The target was the molecular chaperone Tir from Prevotellaceae, or possibly one domain of it: MDEKKRIYVIFDHSADMLTFSEIKSSCNAEGSCNYFYTIDYSDDYNNKIKANSAIKTASVVLVMVDSNSKYLGGMYDYEIDSALHQEKPIIVVNKNGNRSIDLDNCPICLRNKFALHISNSPDIINAAILVWPLYYDMHKDEEKHSMYLEDSIYKHYNL

The starting design was a 90-residue minibinder: GKLTKEEKEKQEKQLKELKKQIKILKKLEDGSEEKEKQYEKIEKFLEGLKIKDVEFALKLIRELIKYDGENEGTKEVIRVILKFIFANLN

Predicted starting complex, target first:
């Protein structure tokens, strides 16, 4: 059996902890993924060091986006920038169900970056975690920007 | 959409064929010309399938990763399948 994938999750702890818990339970049915985040989210130097180290170990980074995300700043923005600088594959999960980049809500630091934008459906997240790191690694030296999954993938899952 | 019984049976045969070709890879020495040629054979096989079914594409990718997802030859073979999954806004 393959070693578990390490999935670092960037989200608004005050607003999206329930959504995070639902993803962790629904997208880890076979125990194939280890979802993690930095527990102490106060905006200080030690927490930034911990976040950088945690992100370094991740196979893929999930960024959860809701209507307040672009206003958060602090550790949320810092962690996104860290994932980008470390050249980690990034999947953006839209809480509102958008299947491509949500220009109204997407954090500014992600709007022109090579990242995959998906809805918050467990089936879609599971598929993305499998295929996006592969695609990202193969194409990261190209001038690519926001990506999304073909509609047929969503139709396959009756979405 | 949904697959017919005939389509499902065709996919099952194609998956079985991929598994046979992977068995041949397992017998070949890493870095050998024979193994490189076997990867090229698998790549041609997958190109010929003209994959349109997402679940089948994911199933094929899982089999390749299960064998040796870190091998550059395996990654090139997977790239053929990934062409059908992603779109961009360009």
């Amino acid at each position: 059996m393959d070693e578990k994938k390490r999935i670092y999750v960037i989200f608004d702890h005050s607003a999206d902890m329930l959504t995070f818990s639902e993803i962790k339970s629904s997208c880890n049915a076979e125990g194939s993924c280890n979802y993690f985040y930095t527990i102490d989210y106060s905006d200080d130097y030690n927490n930034k060091i911990k976040a950088n180290s945690a992100i370094k170990t991740a196979s893929v980074v999930l960024v959860m986006v809701d209507s307040n995300s672009k206003y958060l700043g602090g550790m949320y923005d810092y962690e996104i920038d860290s994932a980008l600088h470390q050249e980690k594959p990034i999947i953006v999960v839209n809480k509102n169900g958008n299947r491509s980049i949500d220009l109204d809500n997407c954090p500014i630091c992600l709007r022109n970056k090579f990242a995959l934008h998906i809805s918050n459906s467990p089936d879609i997240i599971n598929a993305a975690i499998l295929v996006w790191p592969l695609y990202y690694d193969m194409h990261k030296d190209e001038e690519k920007h926001s990506m999304y999954l073909e509609d047929s993938i969503y139709k396959h899952y009756n979405l | 959409g949904k697959l017919t019984k005939e389509e499902k049976e065709k996919q099952e045969k194609q998956l079985k064929e991929l598994k046979k070709q992977i068995k041949i890879l397992k017998k070949l020495e890493d870095g050998s010309e024979e193994k490189e040629k076997q990867y090229e054979k698998i790549e041609k096989f997958l190109e010929g399938l003209k994959i349109k079914d997402v679940e089948f594409a994911l199933k094929l990718i899982r089999e390749l990763i299960k064998y040796d997802g870190e091998n550059e030859g395996t990654k090139e073979v997977i790239r053929v399948i990934l062409k059908f999954i992603f779109a961009n806004l360009n």

The site on Tir included a largely hydrophobic helical surface, from Leu130 to Met138, and a loop around Tyr148 leading into a helix bearing Ile153 and His156. The binder met it with its third and fourth helices and its C-terminal tail. Every structure and binding effect described here was computed, not measured. Each variant was made from the best design so far, the incumbent, and compared with it. Mutations always refer to the binder, and residues numbered above 90 always belong to the target.

The first variant, Arg79Asn, shortened a residue of the fourth helix that rested on target Met138. It was predicted to bind about as tightly as the starting design and was not kept. Asn79 still touched Met138 and added a hydrogen bond to His139, suggesting that a smaller polar side chain could serve here.

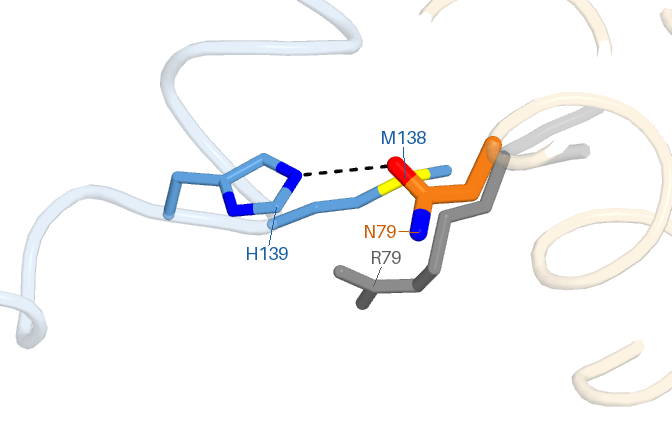
Arg79Asn is shown with the old side chain in gray, the new one in orange, and target Met138 and His139 in blue. Here and below, any dashes link polar atoms that lie close in one sampled model; the text counts only contacts that most of the models share.

Phe86Asp replaced a ring in the tail that nestled among target Leu116, Val131, Trp132, Tyr135 and Leu149. By the model, this variant was less likely to bind, and it could not be placed reliably on Tir. A carboxylate is costly to strip of water and was probably a poor substitute in so hydrophobic a pocket.

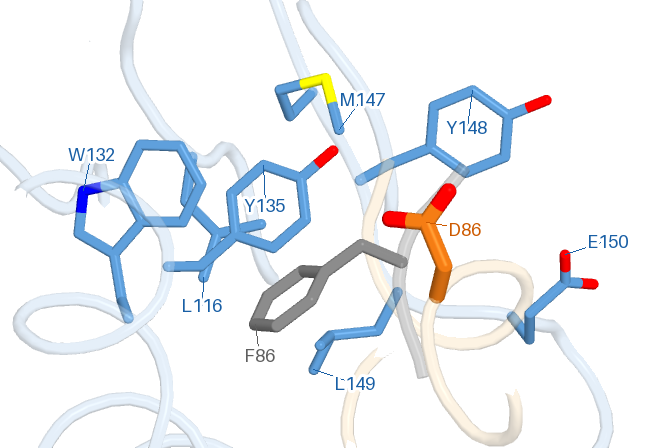
Phe86Asp is laid onto the incumbent's pose near target Leu116, Trp132, Tyr135 and Leu149.

Asp53Gly, Ile65Leu and Ala87Val came together. Loop residue Asp53 had grazed target His156, Ile65 in the third helix had grazed Leu130 and Leu134, and Ala87 lay against Tyr148, sharing a backbone hydrogen bond with it. The combination was predicted to bind more weakly. No dependable complex emerged, and although a branched valine might crowd the tail, no single mutation could be blamed.

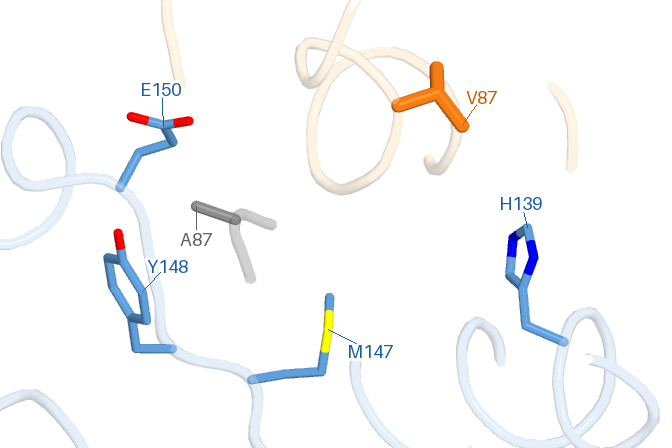
Ala87Val is overlaid on the incumbent's pose beside target Met147, Tyr148 and Glu150.

Phe86Tyr, Ala87Ser and Leu89Phe all altered the tail, where Phe86 filled the hydrophobic pocket and Ala87 and Leu89 touched target Tyr148. The model made this variant far less likely to bind and left its position uncertain. The added hydroxyls or the extra bulk may have disturbed the tail's fit.

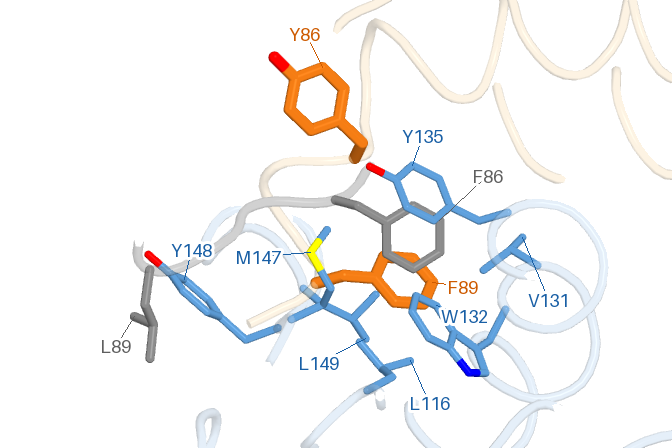
Phe86Tyr and Leu89Phe are superimposed on the incumbent's pose, with target Trp132, Tyr135, Tyr148 and Leu149.

Lys75Ile changed a residue of the fourth helix that formed a salt bridge with target Asp137. Predicted binding was weaker, so the starting design remained the incumbent. The variant had no trustworthy pose, but isoleucine cannot pair with a carboxylate, and losing that attraction was a plausible cause.

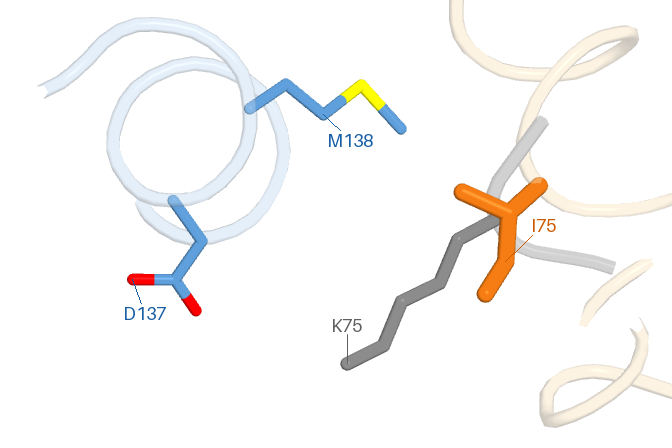
Lys75Ile appears beside target Asp137 and Met138.

The next variant combined Lys52Thr, Leu58Tyr and Leu82Phe. Lys52, in a loop, had no lasting contact with Tir. Leu58 in the third helix touched target Leu130, and Leu82 in the fourth touched Val131, Leu134, Tyr135 and Met138. This design was predicted to bind far more tightly and became the incumbent, carrying all three mutations forward. Thr52 now met target Ser152 and His156, Tyr58 spread across Leu130, Val131 and Leu134 and reached target Asp2, and Phe82 lay against Leu134, Tyr135, Met138 and His139. The binder's Asp53 also settled onto His156, and its Val54 onto Ala127 and Val131. The rings probably covered the hydrophobic helix more fully while the loop sat closer, though their separate contributions were not established.

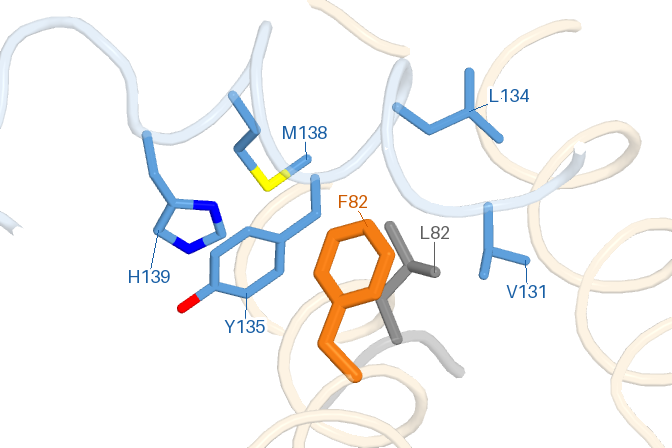
Leu82Phe is shown among target Val131, Leu134, Tyr135, Met138 and His139.

Asn88Lys put a positive charge at a tail position that leaned on target Met147. The variant was about as likely to bind as the new incumbent, by the model, and was set aside. Lys88 retained Met147, reached His145 and formed a salt bridge with Glu143. Ion pairs near water often yield little net energy, which may have been the case here.

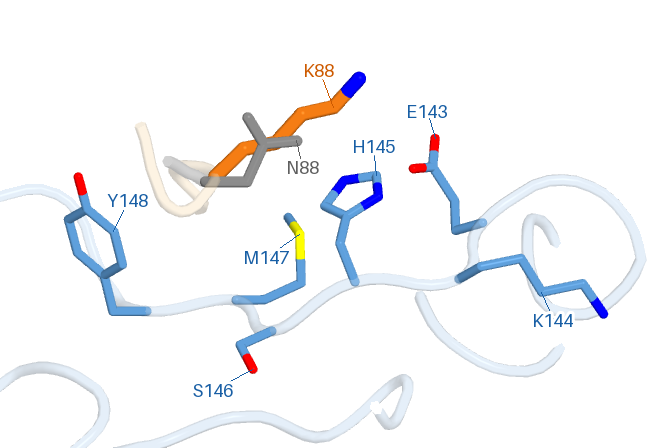
Asn88Lys is drawn with target Glu143, His145 and Met147.

Arg79Tyr exchanged the flexible arginine lying on target Met138 for an aromatic ring. The result was predicted to bind far more weakly, with no well-defined placement. Since asparagine had been tolerated in the starting design, the ring's rigid bulk seemed a likelier cause than the lost charge.

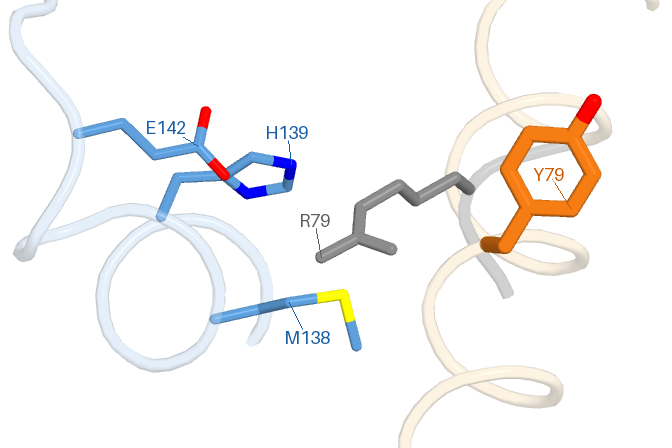
Arg79Tyr is laid onto the incumbent's pose near target Met138, His139 and Glu142.

Phe84Met altered a residue of the fourth helix that only brushed target Glu150, Ser152 and Ile153. By the model, the variant was more likely to bind, and it became the incumbent. Met84 brushed the same residues just as lightly, so its own contacts did not explain the gain. Elsewhere, binder Arg79 acquired a hydrogen bond to His139 and binder Arg62 lost a salt bridge to target Asp2, perhaps reflecting a small shift in the helices.

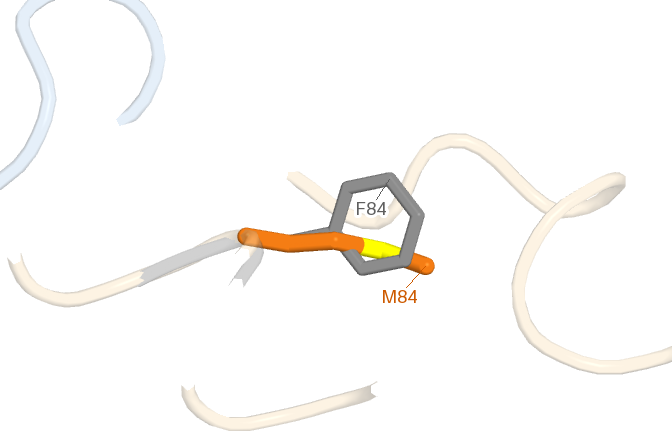
Phe84Met is shown with no target residue near enough to be drawn.

Tyr58Phe, Phe86Val and Asn88Met changed the residues that covered target Leu130, Val131 and Leu134, filled the pocket beside Trp132, and touched Met147, respectively. Much weaker binding was predicted, and the complex was poorly defined. Valine probably left much of the pocket empty, although the other mutations could have contributed.

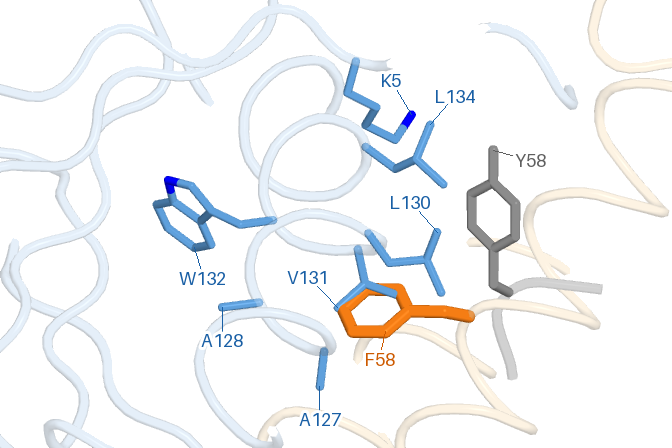
Tyr58Phe is overlaid on the incumbent's pose near target Leu130, Val131 and Leu134.

Asn88Lys was then tried in the design carrying Met84, where Asn88 still rested on target Met147. Predicted binding was essentially unchanged, and the incumbent stayed. This time the lysine touched only Met147, suggesting that its earlier salt bridge was not a stable feature.

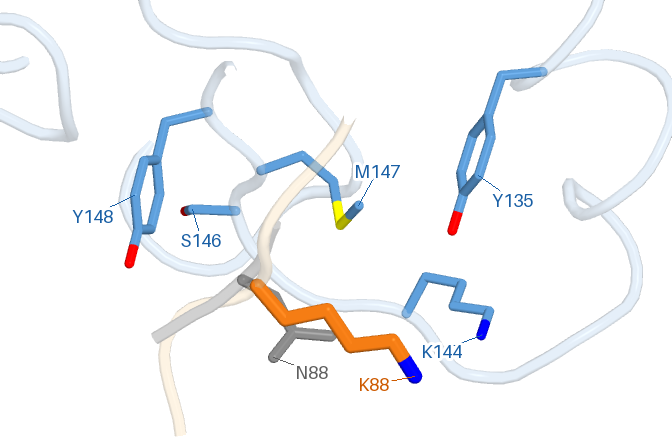
Asn88Lys appears with target Lys144, Ser146, Met147 and Tyr148.

Asn88Asp placed a negative charge at the same position beside target Met147. The model found it neither more nor less likely to bind, and it was not retained. Asp88 kept that contact and added a backbone hydrogen bond with Tyr148. Charge of either sign seemed to matter little here.

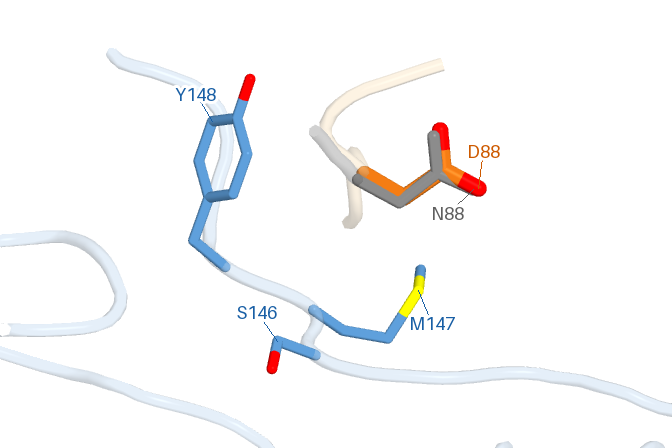
Asn88Asp is shown beside target Ser146, Met147 and Tyr148.

Tyr58Glu, Lys75Arg and Ile85Thr were introduced together. Tyr58 covered target Leu130, Val131 and Leu134, and Lys75 by now lay on Met138. Ile85, at the end of the fourth helix, touched Ile153 and shared a backbone hydrogen bond with Glu150. This variant was far less likely to bind, by the model. Arg75 and Thr85 preserved their predecessors' contacts, but Glu58 reached only Leu130. Binder Arg62 also approached the like-charged target Lys5, and Arg79 lost its hydrogen bond to His139. Trading a ring for a charge on a hydrophobic surface was the leading suspect, though it was not tested alone.

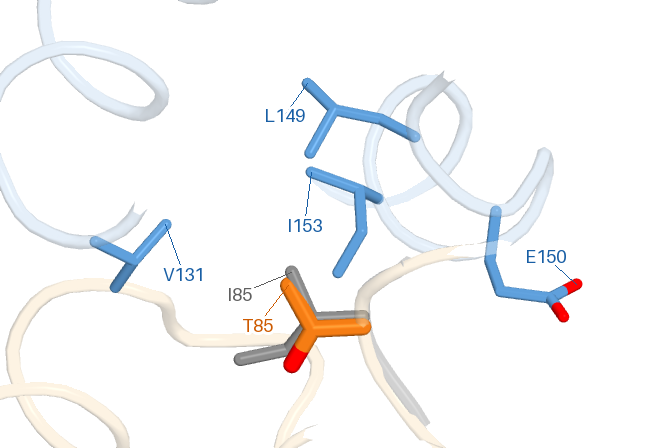
Ile85Thr is drawn with target Val131, Leu149, Glu150 and Ile153.

Ile78Val trimmed a residue of the fourth helix that touched target Met138. It was predicted to bind about as tightly as the incumbent, which was kept. Valine still reached Met138, so the extra carbon was apparently dispensable.

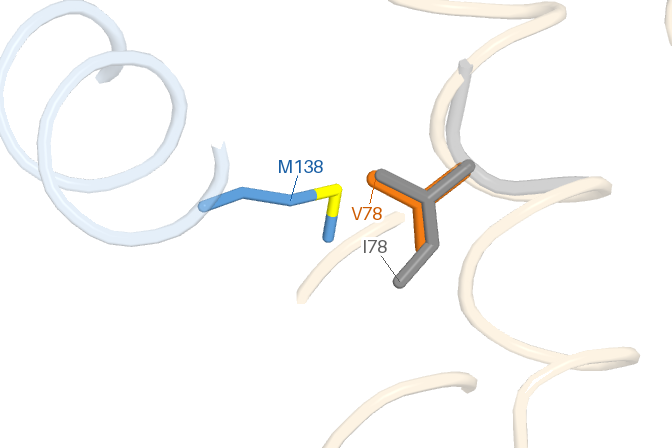
Ile78Val is shown next to target Met138.

Phe82Asp replaced the ring lying against target Leu134, Tyr135, Met138 and His139. The modelled binding was weaker. Asp82 touched only Tyr135, while binder Arg79 lost its Met138 contact and its hydrogen bond to His139. A short, charged side chain presumably could not cover the surface that leucine and phenylalanine had both occupied.

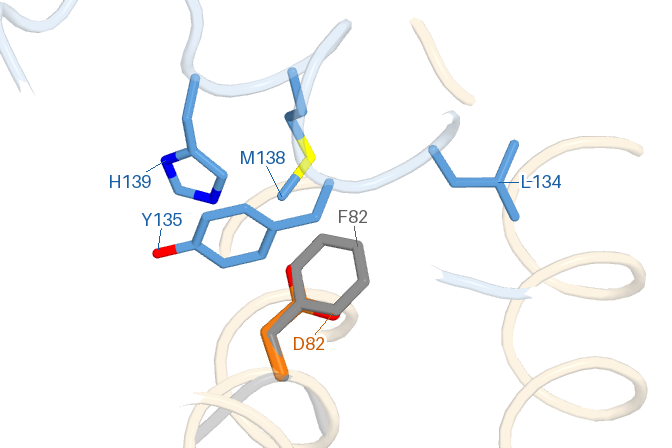
Phe82Asp appears among target Leu134, Tyr135, Met138 and His139.

Asn88Ile brought a branched hydrophobic residue to the tail position resting on target Met147. It was predicted to bind far more weakly. Ile88 kept Met147 and added His145, while Arg79 lost its hydrogen bond to His139, changes that hardly explained so large a drop. Isoleucine branches close to the backbone, unlike asparagine, lysine and aspartate, and may have suited the tail's conformation poorly.

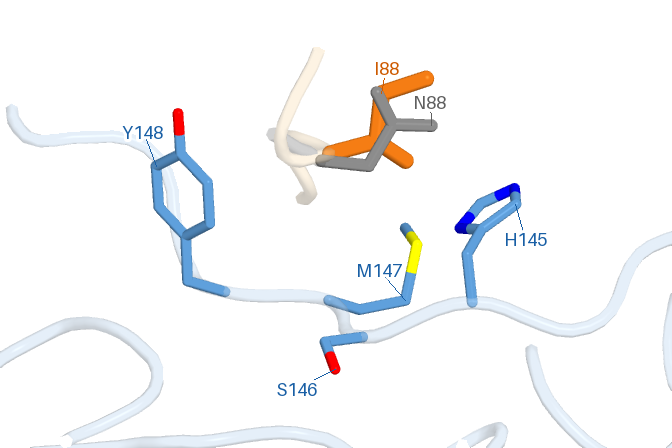
Asn88Ile is drawn with target His145, Ser146, Met147 and Tyr148.

Another variant joined Gly1Pro, Tyr58His and Phe86Tyr. The binder's N-terminal Gly1 had skimmed target Tyr157, Tyr58 covered Leu130, Val131 and Leu134, and Phe86 sat in its pocket. By the model, this design was less likely to bind. Pro1 met His156 and Tyr157, and Tyr86 kept the pocket contacts while hydrogen bonding to the backbone of Trp132, but His58 fell short of Leu134. The smaller, more polar ring at 58 or the cost of burying a hydroxyl at 86 may have outweighed the added contacts.

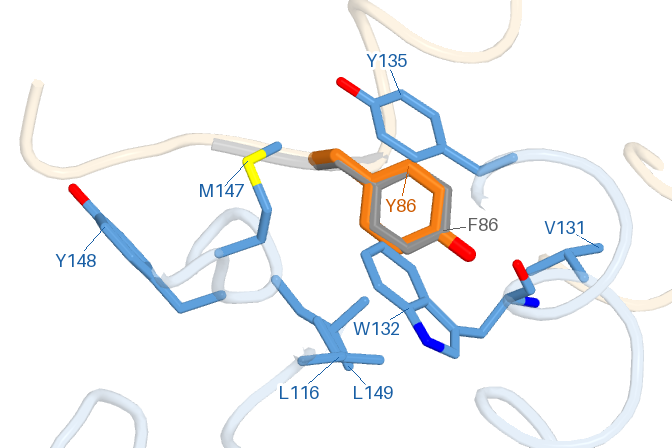
Phe86Tyr is shown among target Leu116, Val131, Trp132, Tyr135 and Leu149.

Asp53Glu, Arg79Tyr and Ile85Lys were also combined. Asp53 had rested on target His156, Arg79 had engaged Met138 and His139, and Ile85 had touched Ile153 while bonding to the backbone of Glu150. The variant was predicted to bind much more weakly and had no reliable pose. Arg79Tyr alone had been very costly in an earlier incumbent and may have sufficed, though a charge beside Ile153 could have added to the loss.

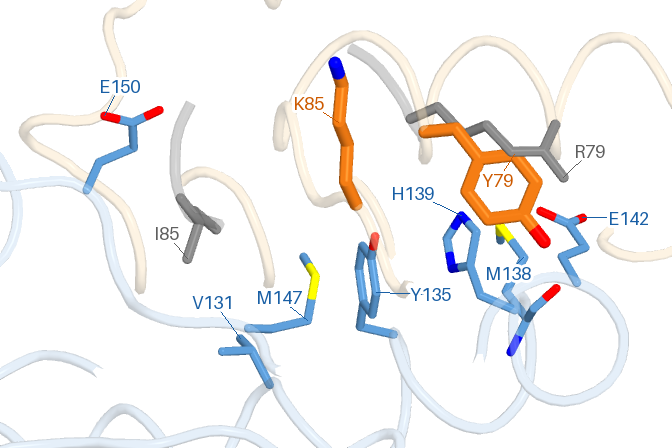
Ile85Lys and Arg79Tyr are laid onto the incumbent's pose near target Val131, Met138, His139 and Glu150.

The best design overall carried Lys52Thr, Leu58Tyr, Leu82Phe and Phe84Met, and was predicted to bind far more tightly than the starting design: GKLTKEEKEKQEKQLKELKKQIKILKKLEDGSEEKEKQYEKIEKFLEGLKITDVEFAYKLIRELIKYDGENEGTKEVIRVIFKMIFANLN

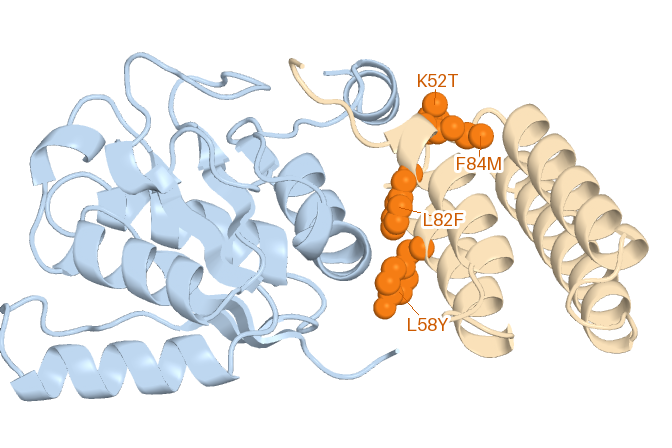
The final complex is shown with the target in pale blue, the binder in pale orange, and the side chains that differ from the start as orange spheres.

Taken together, the predictions favored broad hydrophobic coverage of Tir's helical surface. Binder Tyr58 lay over target Leu130, Val131 and Leu134, Phe82 against Tyr135 and Met138, and Phe86 in the pocket lined by Leu116, Trp132 and Leu149. Val54 and Ile85 extended this nonpolar face, while the backbones of Ile85 and Ala87 paired with target Glu150 and Tyr148. At the edge, the favored design had threonine at 52, which was never tested alone, and methionine at 84, whose advantage had no clear structural explanation.

The model tolerated isoleucine or valine at binder position 78, arginine or asparagine at 79, and asparagine, lysine or aspartate at 88. It disfavored aspartate at 82 or 86, tyrosine at 79, isoleucine at 75 or 88, and every combination that replaced Tyr58 or Phe86. An extra hydrogen bond or salt bridge did not reliably improve predicted binding, and the favored pattern was aromatic rings at the center of the site with polar side chains around its rim.